User: What is the target, and where does the binder sit?

Advisor: It is an HTH luxR-type domain-containing protein from Planctomycetota. The site is mostly helical, with hydrophobic patches bordered by charged residues.

User: Here is the target: MDHAQEIQVIRRAKQGDPSAFAELIESHQERLYRFLLRTTNQTELAEDAVQDAFIRVLRNIDRFDERYRFSTWLFTIARRLLLNSLQKKRPLNAGDWLDAASSSVMALSVESDDESEREFASEIIDGAMDALTPHQREIVILYHHKGRSVHQIADLLGMPEGTIKSHLHRARRRMRDWMSSSDSVMSRVEDIMSGVA

And the starting minibinder, 85 residues long: DDDDDDDLLKFLLEALEKILEALERLRRRRKRSGGEGSRRARSRTIFFLVIAILKIIKNAQKIKNPKAREQVEDQAIDILLALYF

The predicted pose of the binder on its target:
């Protein structure tokens, strides 16, 4: 739909012509849906945001400034509605929070660089593992990777079970401290999770 | 205020529980499919779970009670190690 045709359809919509409403929906709905889906990766949220956006735009069509493209106004409103839905002022529960976080990460991953994402996840855990003492690292691997019980590790290494438990506890603390103090890691997390509480 | 700490503690532990559920779903899907689209979806999911866990560790710093903070951090580390191995 060229700009001159769009202006005529909008003027008919401002006059209340139902066929003009239908033309605006039909010409924009699929593109708007795909745009929103890239932001949320949740089919029902994208569908709801499309419906809500058209309801709002058509109720307020008299306020539309014809100097601008209708799609710019429509997509701006729809993105705000979707982001408000995803960010909710304070998440009421952990499920809503996790959904908002998932949407923020999916919006970032529009680029097709799987190796960069894999490298970041590996870099974080490898760095935390490198912060461990050799004893701590060995015990973490035996417990978490090899699936050995504390009793089995104690027998294998010739140490009391209490000592193995203490090493696991201290290893967790050391990994936690490394990740929390890494400005590059936490800055990247905040960039990715911007707008998520 | 102690009630604010309790609310935040419960919220973060619930978030970690949902992350663990997502990890279990990821492991079941890995056993069933191996296409290129599936590998890309798994990689994005792992990336998301790592980022979410790190945000939880950062939010745990807002917990005033050190033992409650440590509980969240310890569980978060255990889930990260489960993702790694």
């Amino acid at each position: 739909m060229d700009h001159a045709q769009e202006i005529q359809v909008i003027r008919r919509a401002k006059q209340g012509d139902p066929s003009a409403f239908a033309e605006l929906i039909e010409s924009h709905q699929e593109r708007l849906y795909r745009f929103l889906l890239r932001t949320t990766n949740q089919t029902e949220l994208a569908e709801d945001a499309v419906q809500d956006a058209f309801i709002r735009v058509l109720r307020n069509i008299d306020r539309f400034d014809e100097r601008y493209r209708f799609s710019t106004w429509l997509f701006t409103i729809a993105r705000r509605l979707l982001l408000n839905s995803l960010q909710k002022k304070r998440p009421l529960n952990a499920g809503d929070w996790l959904d908002a976080a998932s949407s923020s990460v999916m919006a970032l991953s529009v680029e097709s660089d799987d190796e960069s994402e894999r490298e970041f996840a590996s870099e974080i855990i490898d760095g935390a593992m490198d912060a461990l003492t050799p004893h701590q690292r060995e015990i973490v691997i035996l417990y978490h990777h090899k699936g050995r019980s504390v009793h089995q590790i104690a027998d294998l290494l010739g140490m009391p079970e209490g000592t193995i438990k203490s090493h696991l506890h201290r290893a967790r603390r050391r990994m936690r401290d490394w990740m929390s103090s890494s400005d590059s890691v936490m800055s990247r997390v905040e960039d990715i999770m911007s707008g998520v509480a | 205020d102690d009630d604010d700490d309790d609310d935040l503690l419960k919220f973060l532990l619930e978030a970690l529980e949902k992350i663990l559920e997502a990890l279990e779903r990821l492991r079941r899907r890995r056993k069933r499919s191996g296409g290129e689209g599936s590998r890309r979806a798994r990689s994005r999911t792992i990336f998301f779970l790592v980022i979410a866990i790190l945000k939880i560790i950062k939010n745990a710093q807002k917990i005033k009670n050190p033992k409650a903070r440590e509980q969240v951090e310890d569980q978060a580390i255990d889930i990260l190690l489960a993702l790694y191995f």

What kind of evidence is there?

Advisor: Every structure and binding outcome here is computed, and none is measured. Each mutant is compared with the parent, the best design up to that point.

User: In the binder's third helix, Glu73 forms a salt bridge with target Arg176. What does E73D do?

Advisor: Predicted affinity rises, and this mutant becomes the parent. Asp73 keeps the bridge, and binder Gln61 gains a hydrogen bond to target Ser180. The shorter acid may hold the same charge pair with less flexibility.

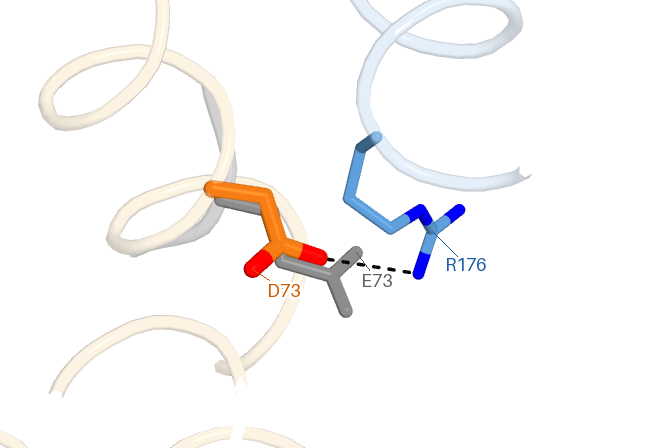
E73D beside target Arg176, with the old side chain gray, the new one orange and target residues blue. Each close-up shows one of several predicted models, with close polar atoms joined by dashes; the text follows the consensus of the predictions, so the two can differ.

User: What about F47K? Binder Phe47, in helix 2, packs against target Val105, Glu117 and Phe120.

Advisor: That is a large predicted loss, with no reliable binding arrangement. Lysine probably cannot replace the ring against this largely nonpolar patch.

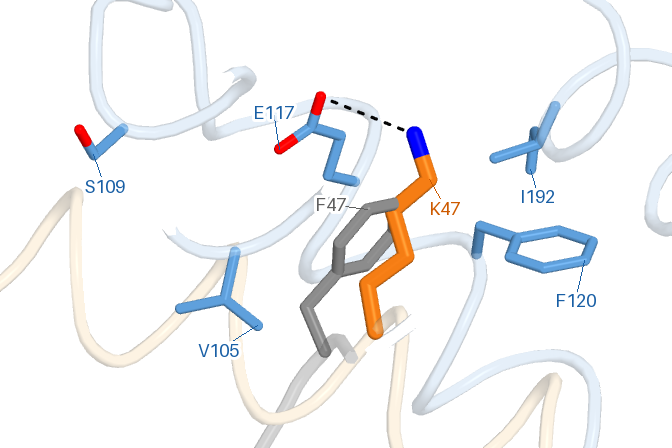
F47K with target Val105, Glu117 and Phe120.

User: Binder Leu81, in helix 3, touches target Val140, His144 and Met175. How does L81A fare?

Advisor: It is expected to hurt. Ala81 reaches only His144, and the binder shifts. A methyl group likely leaves the hydrophobic space underfilled.

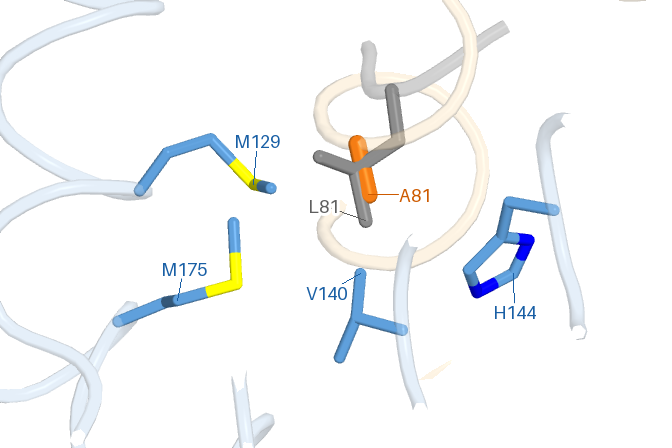
L81A with target Val140, His144 and Met175.

User: And R44K, where the helix 2 arginine rests on target Met106?

Advisor: Predicted affinity falls sharply. Lys44 only grazes target Asp114 and Glu117, and binder Gln61 loses its hydrogen bond. Since the charge is unchanged, arginine's reach or flat guanidinium group may matter.

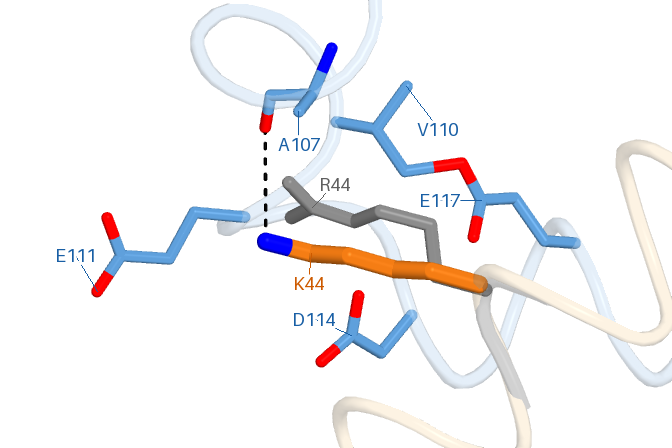
R44K with target Asp114 and Glu117.

User: Suppose I46N accompanies L81A. Binder Ile46, in helix 2, has no lasting target contact, while Leu81 has the packing just described.

Advisor: The pair is predicted to be strongly deleterious, and no dependable complex emerges. It fares worse than L81A alone, perhaps because asparagine destabilizes the binder's helix.

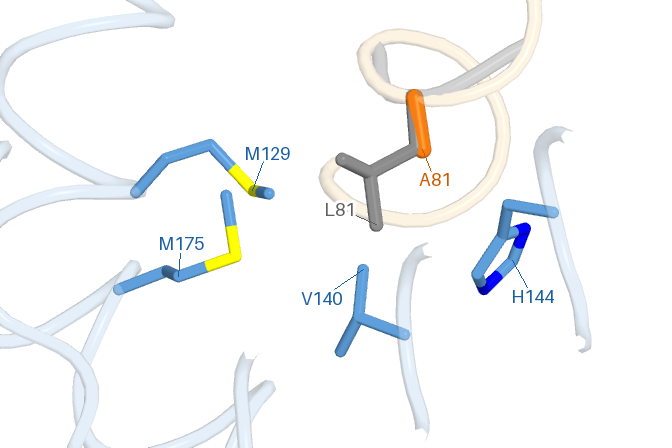
L81A overlaid near target Val140, His144 and Met175.

User: Next is I51Q with L54F, in helix 2. Ile51 contacts target Val105, Phe120, Val189, Ile192 and Met193; Leu54 contacts target Ile124, Met179 and Val189.

Advisor: Together they give a large predicted loss and an uncertain placement. A polar amide among hydrophobic residues could be responsible, as could a crowding ring; the effects are not separated.

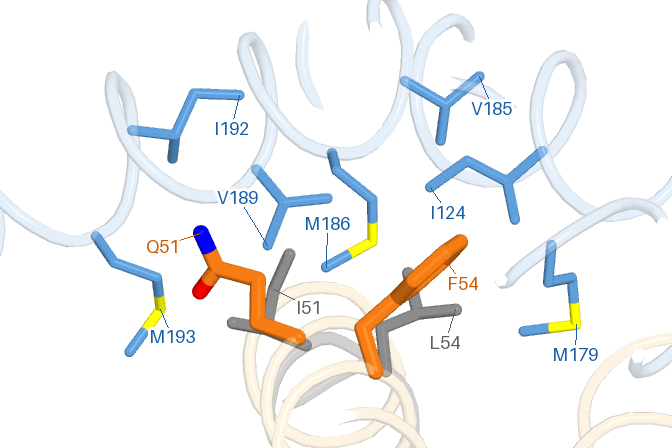
I51Q and L54F with target Ile124, Met179, Val189 and Met193.

User: Binder Glu14, in helix 1, just brushes target Ala94. What happens with E14W?

Advisor: It is expected to hurt badly. Trp14 finds no stable partner, the binder moves, and its Phe11 leaves target Asn93 and Ala94. The bulky ring may disturb how helix 1 sits.

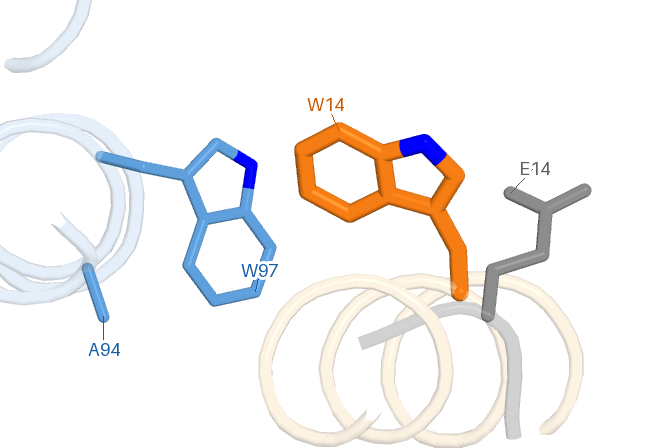
E14W with target Ala94 and Trp97.

User: How about F47Y with F85L? Phe47 lies on its Val105 and Phe120 patch, and the binder's terminal Phe85 meets target Ile141, His144 and His145.

Advisor: Predicted affinity drops steeply, leaving no convincing pose. The added hydroxyl may suit the patch poorly, or leucine may cover too little of the histidines.

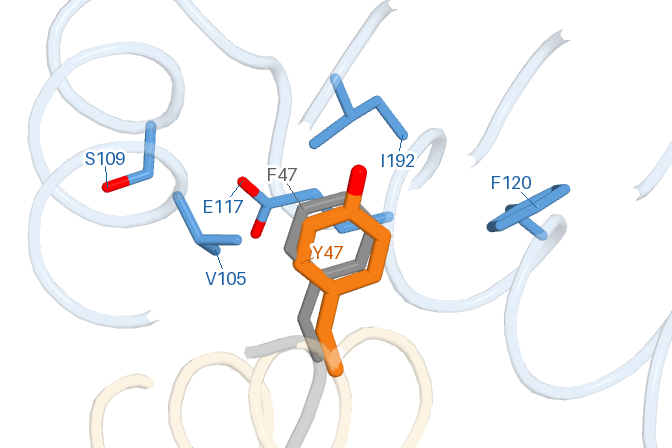
F47Y with target Val105, Glu117 and Phe120.

User: What if that same Phe47 contact changes alone, through F47H?

Advisor: A large loss is predicted, again without a settled arrangement. Histidine is aromatic but smaller and more polar, suggesting that a ring alone is insufficient.

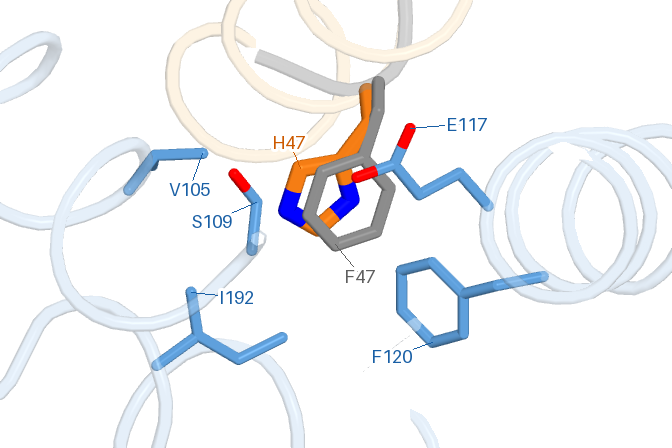
F47H overlaid near target Val105, Glu117 and Phe120.

User: Consider E14T with R40H. Glu14 skims target Ala94, and Arg40, in helix 2, forms a salt bridge with target Asp114.

Advisor: This mutant is predicted to be highly deleterious. Thr14 makes no consistent contact, His40 scarcely reaches Asp114, and binder Phe11 loses target Ala94 and Trp97. The missing bridge could contribute, as could threonine's weaker helix preference.

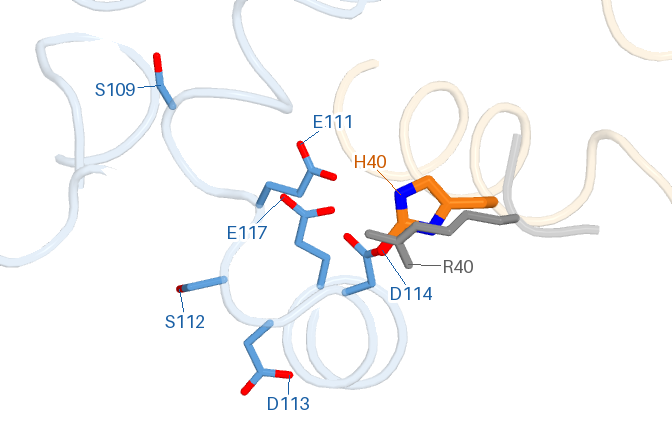
R40H with target Asp113, Asp114 and Glu117.

User: And R28E with K55M? Arg28, in helix 1, has no regular target partner. Lys55, in helix 2, packs on target Trp97 and Met193, pairs with Glu190 and hydrogen-bonds to the Val196 backbone.

Advisor: Predicted affinity falls. Glu28 also lacks a partner, while Met55 touches target Trp97, Val189 and Met193 but loses both polar links. That loss or the charge reversal at binder position 28 might explain it.

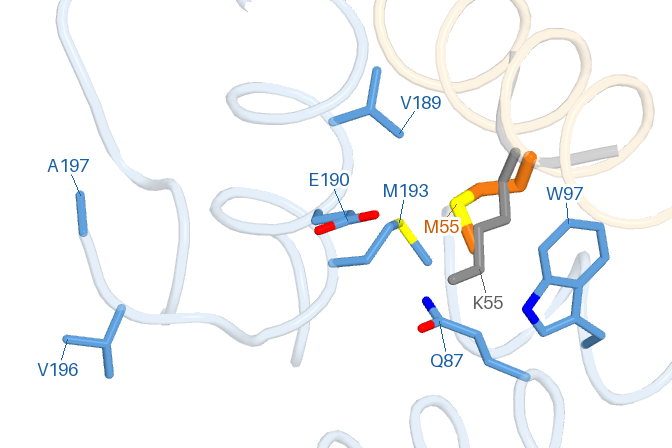
K55M with target Trp97, Glu190, Met193 and Val196.

User: Binder Phe48, in helix 2, lies against target Leu98, Ala101, Ser102 and Val105. What does F48M do?

Advisor: The predicted loss is large. Met48 holds no lasting contact, the pose changes, and binder Phe11 and Ala15 leave target Trp97. A flexible chain may seat poorly here.

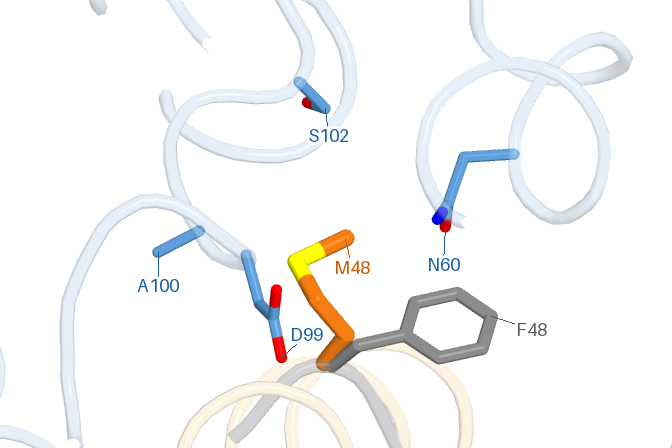
F48M with target Asp99, Ala100 and Ser102.

User: What about L54A, given Leu54's contacts with target Ile124, Met179 and Val189?

Advisor: It is predicted to be beneficial and joins E73D in the parent. Ala54 touches target Met186 and Val189. Binder Lys18 gains salt bridges to target Asp96 and Asp99, although Phe11 and Ala15 leave target Trp97. A smaller side chain may let helix 2 settle more comfortably.

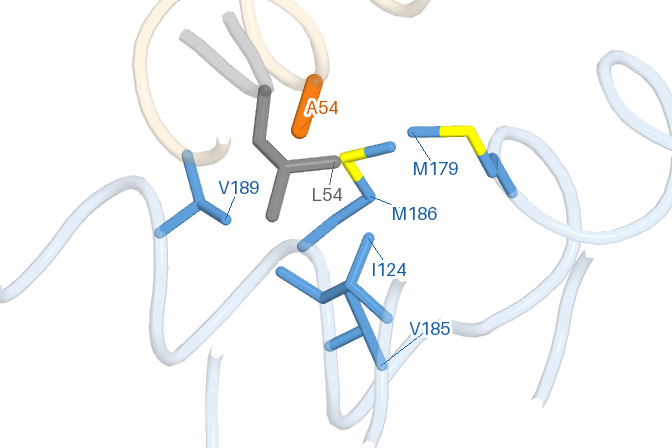
L54A with target Ile124, Met179, Met186 and Val189.

User: Take R44F with F48I. Here Arg44 bridges to target Glu117 and hydrogen-bonds to the Ala107 backbone, while Phe48 touches target Trp97, Ala101 and Ser102.

Advisor: They are expected to hurt greatly. The binder moves to another surface, with Phe44 on target Ile25, Gln51 and Phe54, and Ile48 on target Ile25. Losing arginine's polar anchoring is a plausible cause, though isoleucine may contribute.

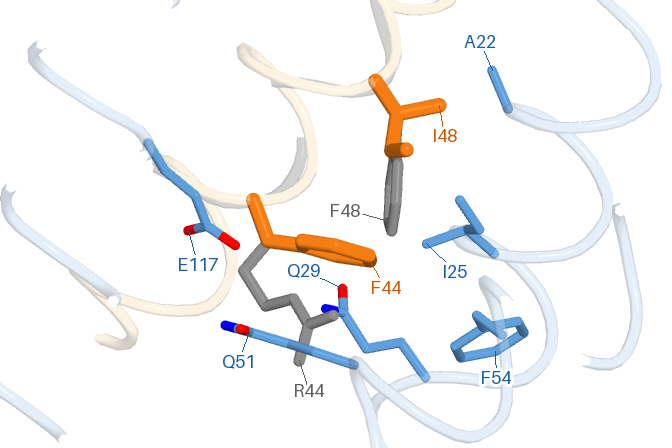
R44F and F48I with target Ile25, Gln51 and Phe54.

User: Lys55 now touches target Ala94 and Met193 and pairs with Glu190. How does K55Q compare?

Advisor: It is predicted to be neutral, so the parent stays. Gln55 retains only Met193, suggesting that the salt bridge is dispensable in this parent.

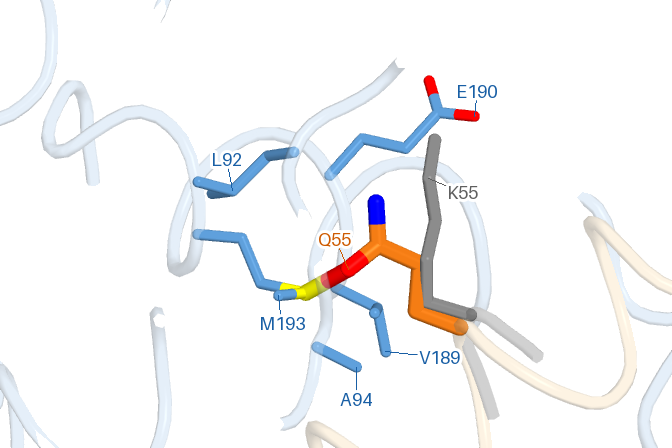
K55Q with target Ala94, Glu190 and Met193.

User: And A54G, where the alanine rests on target Met186 and Val189?

Advisor: Predicted affinity falls a long way. Gly54 hardly meets target Met179, Met186 or Val189, and binder Lys18 loses its bridges. Glycine removes the remaining methyl packing and probably loosens the helix.

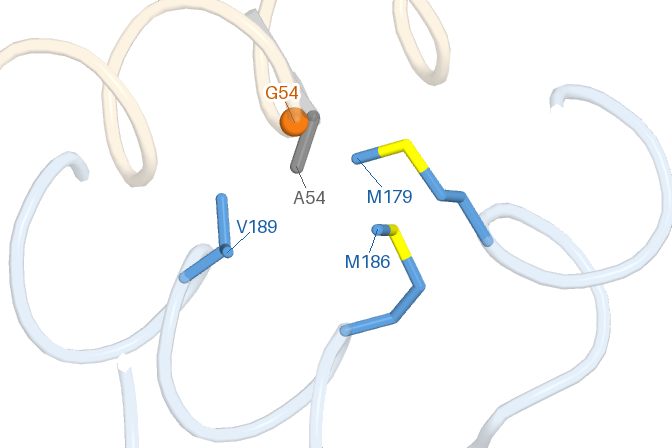
A54G with target Met179, Met186 and Val189.

User: What about L8E with F48V? Leu8, in helix 1, has no persistent target contact, and Phe48 touches target Trp97, Ala101 and Ser102.

Advisor: This is a predicted gain, and both substitutions are carried forward. Glu8 forms a salt bridge with target Arg90, and Val48 packs on target Ser102 and Val105. Binder Phe11 gains target Arg90, Ala94 and Trp97, while Lys18 loses its bridges. The new charge pair or valine's compact fit could help, but neither is isolated.

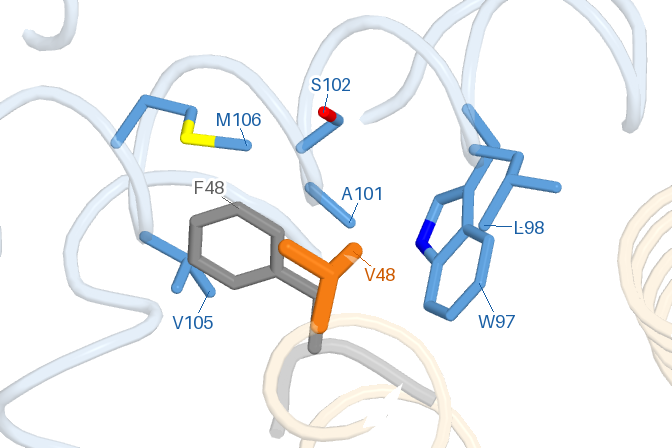
F48V with target Trp97, Ser102 and Val105.

User: How does F47H fare with A52F? Phe47 still contacts target Val105, Glu117 and Phe120, and Ala52, in helix 2, sits against target Trp97.

Advisor: The combination is predicted to be severely deleterious. The binder shifts, putting His47 on target Arg118 and Ala121 and Phe52 on target Ser104, and breaking the bridge from binder Glu8. F47H alone was already a predicted loss, so the role of Phe52 is unclear.

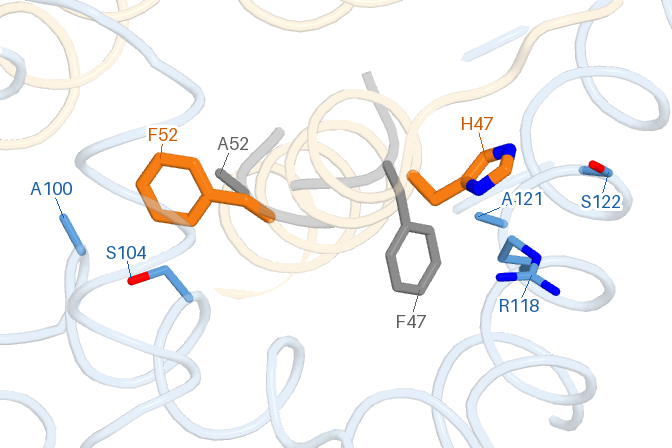
F47H and A52F with target Ser104, Arg118 and Ala121.

User: Which design comes out best overall?

Advisor: The one carrying L8E, F48V, L54A and E73D, with a confidently modelled interface and a large predicted gain over the start: DDDDDDDELKFLLEALEKILEALERLRRRRKRSGGEGSRRARSRTIFVLVIAIAKIIKNAQKIKNPKAREQVDDQAIDILLALYF

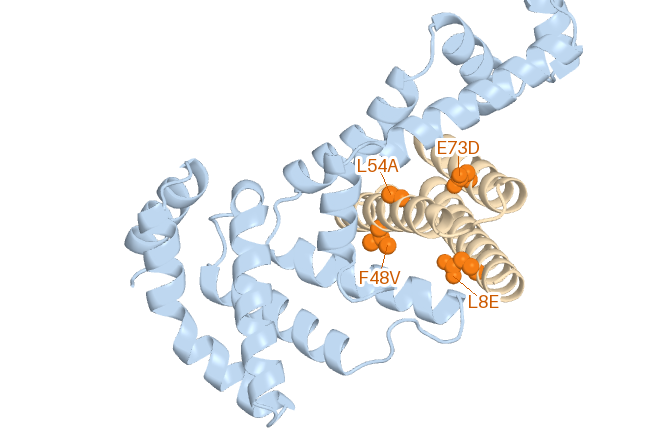
The final complex, with the target pale blue, the binder pale orange and side chains that differ from the start as orange spheres.

User: What does this target want from a binder?

Advisor: The predictions favor a hydrophobic core, with binder Phe47 and Ile51 against target Val105 and Phe120, and binder Leu81 against target Val140 and Met175. Binder Phe11 covers target Trp97 and Phe85 covers target His144 and His145, though neither is changed alone. Compact side chains suit binder positions 54 and 48: alanine at the first and, alongside Glu8, valine at the second.

Around that core, they favor complementary charges: binder Arg40 and Arg44 facing target Asp114 and Glu117, binder Asp73 near target Arg176, and binder Glu8 near target Arg90. Binder position 55 tolerates glutamine. They argue against polar replacements for binder Phe47, and against tryptophan at 14, lysine at 44, methionine at 48, glycine at 54 and alanine at 81.